Biochemist: The target is a nitroreductase family deazaflavin-dependent oxidoreductase from a Chloroflexota bacterium.

Target sequence: MGPDVLITVRGRRSGLPRTTPVTICENEGRRGLIAPFGETNWARNLRAAGTATIGIGRRREQVRAVELGHDQAVAFIRDVLVPHARRSRFGRWFVRNIDRIDIDHPEEAAVGRPVFELFPLEPH

Starting nanobody, numbered sequentially: QVQLQESGGGLVQAGGSLRLSCAASGRTFGITVMGWFRQAPGKEREFVAAIRWSGGNTNYADSVKGRFTISRDNAKNTVYLQMNSLKPEDTAVYYCAANDWFSPSGPQDYWGQGTQVTVSS

Backbone model:
Amino acid sequence: MGPDVLITVRGRRSGLPRTTPVTICENEGRRGLIAPFGETNWARNLRAAGTATIGIGRRREQVRAVELGHDQAVAFIRDVLVPHARRSRFGRWFVRNIDRIDIDHPEEAAVGRPVFELFPLEPH
Amino acid sequence: QVQLQESGGGLVQAGGSLRLSCAASGRTFGITVMGWFRQAPGKEREFVAAIRWSGGNTNYADSVKGRFTISRDNAKNTVYLQMNSLKPEDTAVYYCAANDWFSPSGPQDYWGQGTQVTVSS
């Protein structure tokens, strides 16, 4: 078991595909990623590439990733992450206690954490 | 649908040890965290321990740190709670919990039926 949600991004130095487990949140048709531990290699690679492949189980989807500025990241946490997490008591606990994201204070939660909004690259 | 099956509960004397198991089955690919909660008679259900499936980060309630260890076996889709130096105040029904962050209808919690742990003085 374990999460089957994977992001594949071209490495910014090597040019080779790099695959990493990630957590996607979604609310009202908006999807995104937050890097809970800051400027990791996958976050830097995604910034440079601007696109990625998302794998969920056997399904693969190509996406465009747009890094959000601070005010937009605060709004994304408030409007997408918080409602997504709120659907589940254990899921909300996980975000607060394992990922260490303070979802009660989106302004502070956004500091030092790159946030990317995801859009489909291909037609549905 | 995710089903959680606990095992390993029972009666033990204070100072003793027990190992709880929780096997996950069904649509498990979206599970991001599993863990244990417990509920003593007349008390609220409280957090005990959890482990992130990817990366293996763990978290423990203060009351069990140093005595309990959560671990996982990915091949068996199973988490374990090793409980050492048990005290009478550890007496409770222990519930396995899992979160499916990627359920089609949004994040979803699953709970096992509970397993009784009784620590006699």

Structural biologist: Every structure and outcome here comes from computation, not from measurements of binding.

Biochemist: What do Ile31Leu, Trp53Lys and Ala97Leu do to the nanobody?

Structural biologist: They are expected to reduce affinity. In the parent sequence, CDR1's Ile31 and CDR2's Trp53 rest against target Met1, Trp53 also meets Pro3, and CDR3's Ala97 touches target Phe90. Lysine may suit that nonpolar patch poorly, but the mutant's placement is too uncertain to tell.

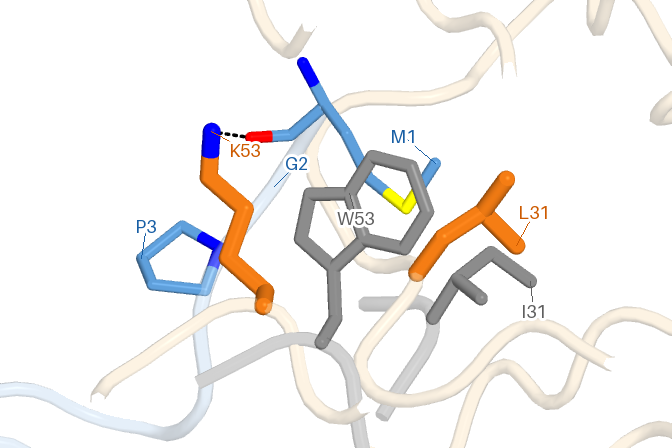
Trp53Lys and Ile31Leu near target Met1, Gly2 and Pro3, with old side chains gray, new ones orange and target residues blue. Here and below, any dashes link polar atoms that lie close in one sampled model; only those that persist from model to model count as bonds in the text.

Biochemist: How about Thr32Val, Ser54Gly and Pro107Gln?

Structural biologist: This mutant is expected to enhance affinity and becomes the parent sequence. In CDR1, Val32 packs against target Phe94, which threonine only grazed, plausibly because a methyl replaces the polar hydroxyl. CDR2's Gly54 eases off target Pro21. In CDR3, Gln107 gives up target His84 and Arg87, while neighboring Gln108 picks up Arg87. No single swap can take the credit.

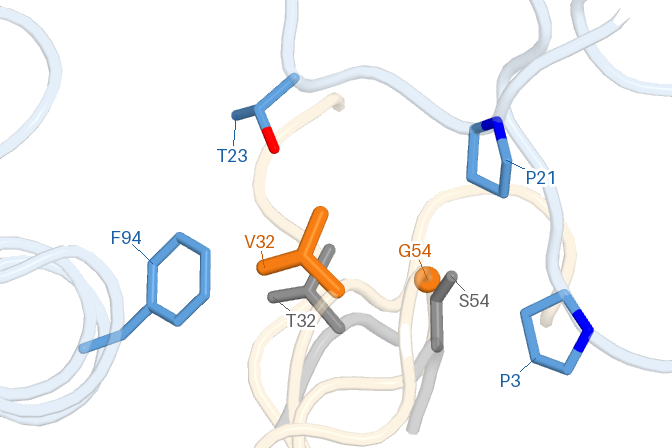
Ser54Gly and Thr32Val with target Pro21, Thr23 and Phe94.

Biochemist: And Thr28Tyr with Phe102Tyr?

Structural biologist: Enhanced affinity is expected, so both carry forward. CDR1's Tyr28 lies against target Pro3, which threonine hardly reached. CDR3's Tyr102 loses target Thr23 but keeps Val5 and Ile24, adding a hydrogen bond to the Ile24 backbone. Tyrosine may suit this spot by combining a packing ring with a hydroxyl.

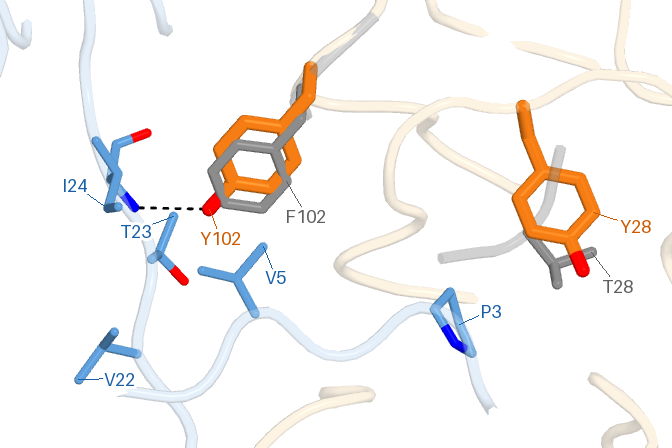
Phe102Tyr and Thr28Tyr with target Pro3, Val5, Thr23 and Ile24.

Biochemist: What follows from Gly30Ser, Val33Ala and Asn57Ser?

Structural biologist: They are expected to reduce affinity sharply. CDR1's Val33 spans target Phe90 and Phe94, whereas the shorter alanine reaches only Phe90. Neither serine holds a contact, in CDR1 or CDR2. Binder Arg52 also loses target Thr23 and Ile98, and binder Arg45 approaches the like-charged target Arg89, so several things may contribute.

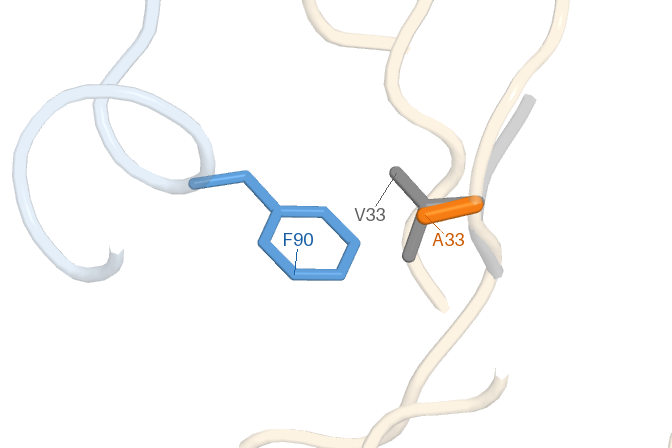
Val33Ala beside target Phe90, with the old binder laid onto the new pose.

Biochemist: Take Tyr28Thr, Arg52Gln and Tyr102Glu.

Structural biologist: Affinity is expected to fall steeply, and no reliable binding mode emerges. In the parent sequence, CDR2's Arg52 forms a salt bridge with target Asp99, hydrogen bonds to Thr23 and lies along Phe94 and Ile98. Glutamine lacks the charge for that bridge, and both tyrosine rings disappear too.

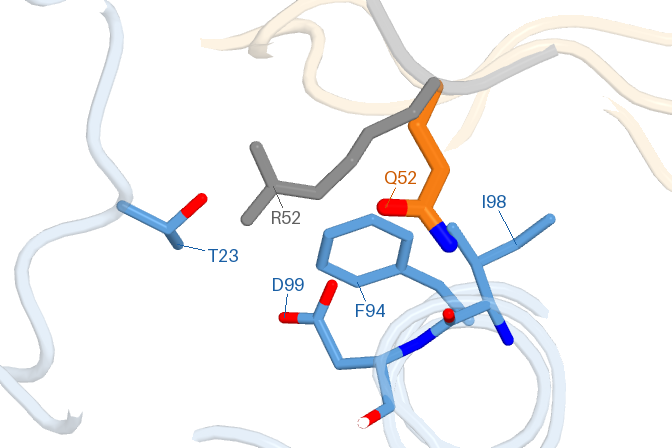
Arg52Gln with target Thr23, Phe94, Ile98 and Asp99, the mutant laid onto the earlier pose.

Biochemist: What about Tyr28His and Arg52Tyr?

Structural biologist: A large reduction in affinity is expected. His28 moves from target Pro3 to Met1 and Gly2. Tyr52 preserves packing against target Phe94 and Ile98 but loses the salt bridge and the Thr23 hydrogen bond, suggesting that bulk alone cannot replace arginine.

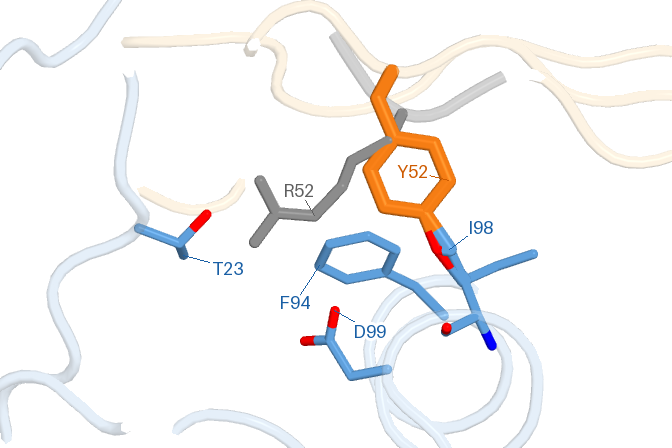
Arg52Tyr with target Thr23, Phe94, Ile98 and Asp99.

Biochemist: How do Ala50Gln and Asn99Tyr fare?

Structural biologist: They are expected to reduce affinity greatly. CDR2's Ala50 sits against target Trp93, while CDR3's Asn99 hydrogen bonds to target Ser88 and touches Phe90. Larger side chains might crowd these sites, though the mutant has no dependable pose to show it.

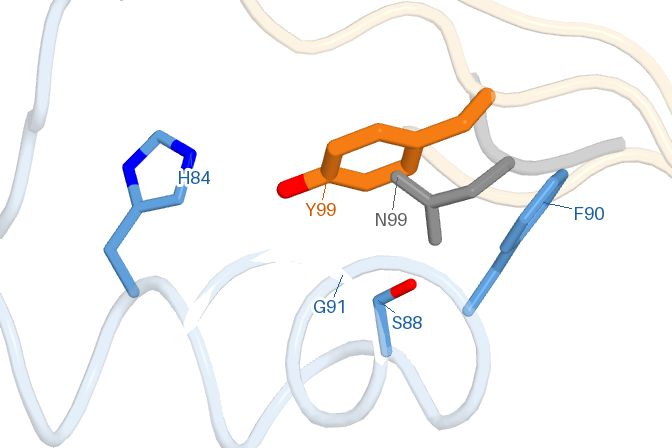
Asn99Tyr with target His84, Ser88, Phe90 and Gly91.

Biochemist: And Tyr28Phe, Gly55Ala and Ala97Asp?

Structural biologist: Here the expectation is reduced affinity. Phe28 trades target Pro3 for Met1 and Gly2, and CDR2's Ala55 skims target Pro21 as glycine did. Asp97 still meets target Phe90, but placing a carboxylate against a nonpolar ring is probably costly.

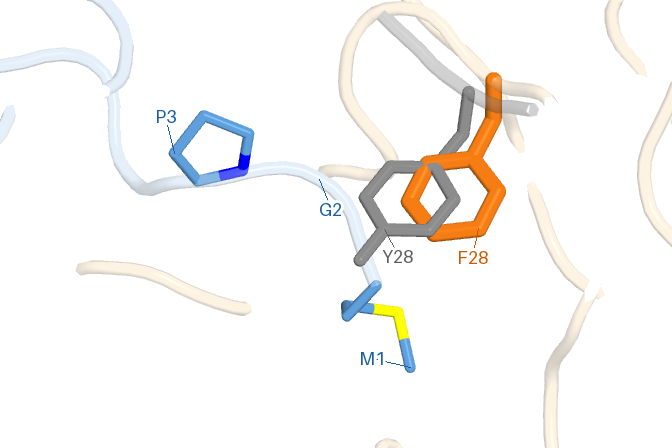
Tyr28Phe with target Met1, Gly2 and Pro3.

Biochemist: What happens with Tyr28Ile and Asp109Asn?

Structural biologist: The pair is expected to reduce affinity substantially. CDR3's Asp109 hydrogen bonds to target Ser88 and the backbone of Arg89 and Phe90, just where a helix begins and free backbone NH groups typically welcome a negative charge. Neutral Asn109 keeps only the Phe90 packing. Ile28 also scarcely reaches target Pro3, so the loss may be shared.

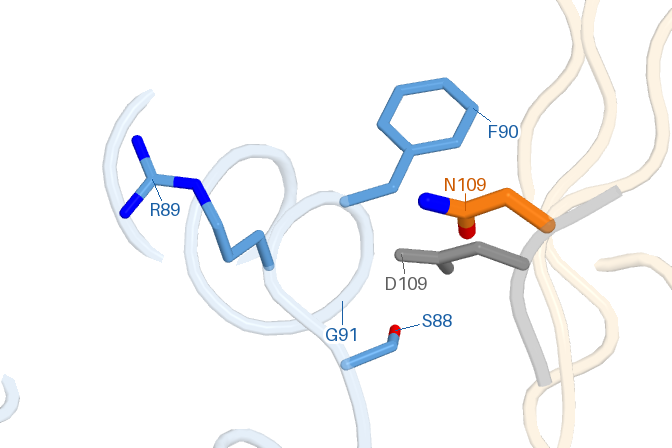
Asp109Asn with target Ser88, Arg89, Phe90 and Gly91.

Biochemist: Consider Tyr28Gly, Gly30Lys and Gly54Ser.

Structural biologist: Much lower affinity is expected. Gly28 loses target Pro3, and Lys30 merely brushes target Gly2 and Pro3. Ser54 gains a hydrogen bond to target Asp4 and packs against Asp4 and Pro21, which apparently cannot offset the CDR1 changes.

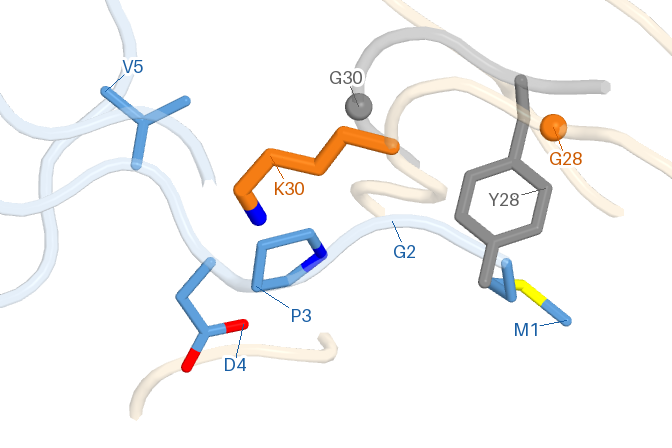
Gly30Lys and Tyr28Gly beside target Met1 through Val5.

Biochemist: What of Gly30Leu, Ala50Val and Asp109Asn?

Structural biologist: These are expected to reduce affinity markedly, and the mutant cannot be placed with confidence. It enlarges small residues near target Pro3 and Trp93 and again removes the carboxylate beside target Ser88. Any of these could matter.

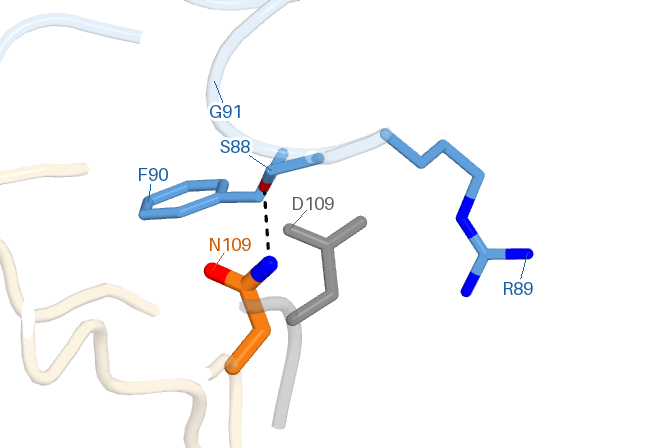
Asp109Asn alongside target Ser88, Arg89 and Phe90.

Biochemist: And Ala50Ile with Asn99Pro?

Structural biologist: A severe drop in affinity is expected, with no trustworthy pose. Isoleucine may be too bulky beside target Trp93. Proline lacks the amide side chain that could bond to target Ser88, and it may distort CDR3.

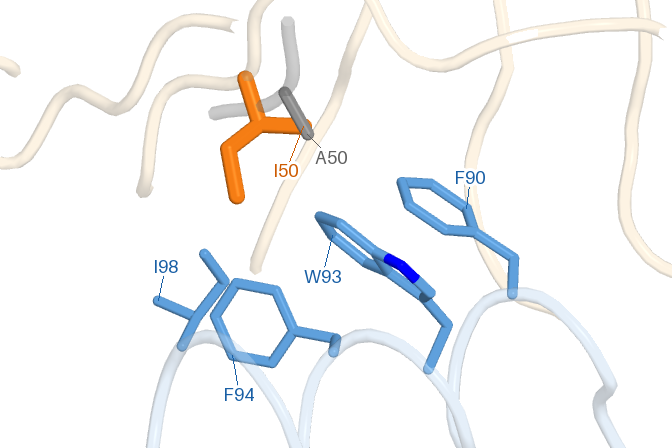
Ala50Ile with target Phe90, Trp93, Phe94 and Ile98.

Biochemist: How about Gly30Trp, Arg52Trp and Asp109Thr?

Structural biologist: They are expected to reduce affinity heavily. The new contacts are uncertain, but the mutant discards both the positive charge facing target Asp99 and the negative charge near target Ser88, while putting a large ring where CDR1 had glycine.

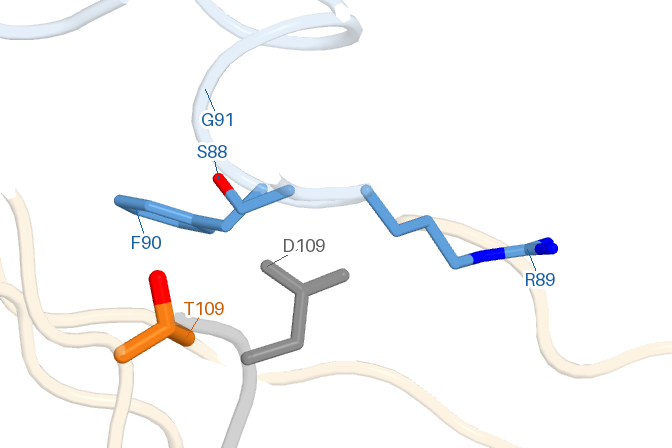
Asp109Thr with target Ser88, Arg89, Phe90 and Gly91.

Biochemist: What do Gly55Thr and Thr58Val do?

Structural biologist: Affinity is expected to stay about the same, and the parent sequence stands. The original CDR2 residues only graze target Pro21 and Ile98, respectively, and their replacements make no lasting contact, so little seems to be at stake.

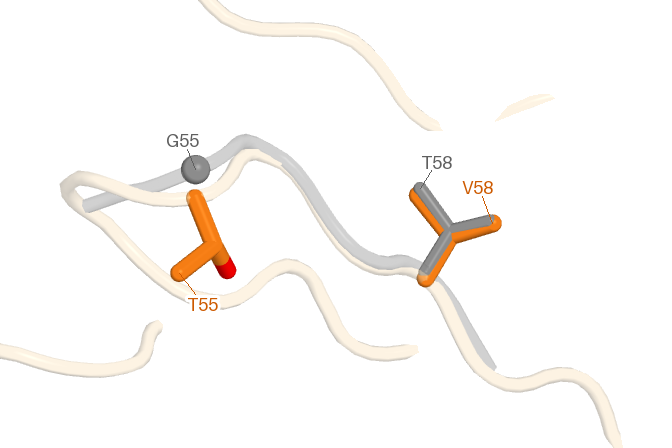
Gly55Thr and Thr58Val, with no target residue close enough to draw.

Biochemist: And Gly54Pro, Ala97Gly and Gly106Asp?

Structural biologist: Together they are expected to enhance affinity, giving a new parent sequence. Pro54 packs against target Pro21 and Val22, where glycine made only glancing contact, and may stiffen CDR2. Gly97 eases away from target Phe90, and CDR3's Asp106 just brushes target Arg87. Binder Met34 gains target Met1, while binder Trp101 regains target Leu81 but loses a hydrogen bond to His84. Proline is a plausible contributor, though its effect isn't isolated.

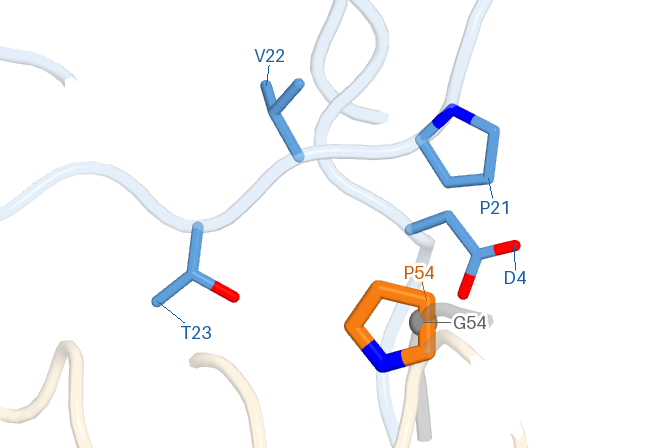
Gly54Pro with target Asp4, Pro21, Val22 and Thr23.

Biochemist: What about Ile31Phe, Val33Tyr and Gly97Met?

Structural biologist: They are expected to reduce affinity drastically. Tyr33 gains a hydrogen bond to target Asp99 but leaves Phe90, while Met97 meets target Phe90 and Phe94. The nanobody shifts, perhaps to accommodate the bulk. Phe31 loses isoleucine's packing and backbone hydrogen bond with target Met1, and binder Val32, Met34 and Pro54 all lose contacts.

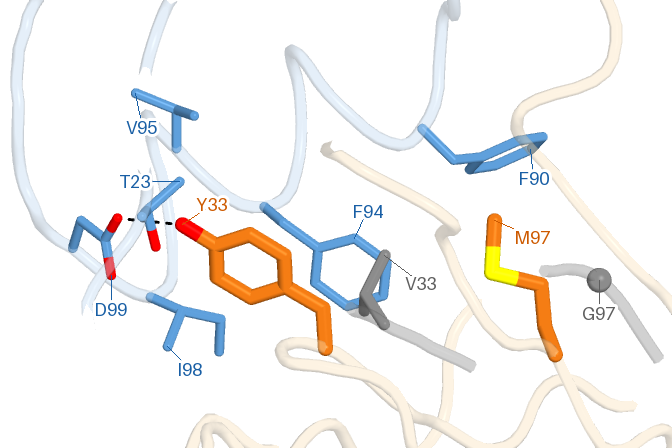
Val33Tyr and Gly97Met with target Phe90, Phe94, Ile98 and Asp99.

Biochemist: Which design comes out best overall?

Structural biologist: The one carrying Thr28Tyr, Thr32Val, Ser54Pro, Ala97Gly, Phe102Tyr, Gly106Asp and Pro107Gln. Its modelled interface is confident, and it is expected to enhance affinity greatly over the start.

Final sequence: QVQLQESGGGLVQAGGSLRLSCAASGRYFGIVVMGWFRQAPGKEREFVAAIRWPGGNTNYADSVKGRFTISRDNAKNTVYLQMNSLKPEDTAVYYCGANDWYSPSDQQDYWGQGTQVTVSS

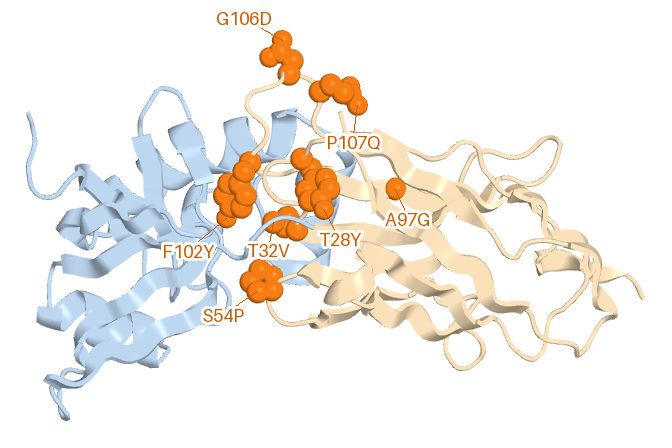
The whole final complex, target pale blue and binder pale orange, with side chains that differ from the start as orange spheres.

Biochemist: So what does this target want from a binder?

Structural biologist: The predictions favor compact nonpolar residues against the target helix bearing Phe90, Trp93 and Phe94: binder Val32, Val33 and Ala50, supported by framework Phe37 and Phe47, with glycine or alanine at 97. Binder Trp101, never swapped, nestles among target Thr23, Leu81, His84 and Val95, and Tyr102 adds packing and a hydrogen bond at target Ile24. Binder Tyr28 and Ile31 cover the target's N-terminus, and Pro54 suits target Pro21 and Val22.

They also favor keeping the polar partners: binder Arg52 for target Asp99, and binder Asn99 and Asp109 around target Ser88. They argue against removing those charges, enlarging binder positions 30, 50 or 97, or resizing Val33, although each warning comes from swaps made in combination.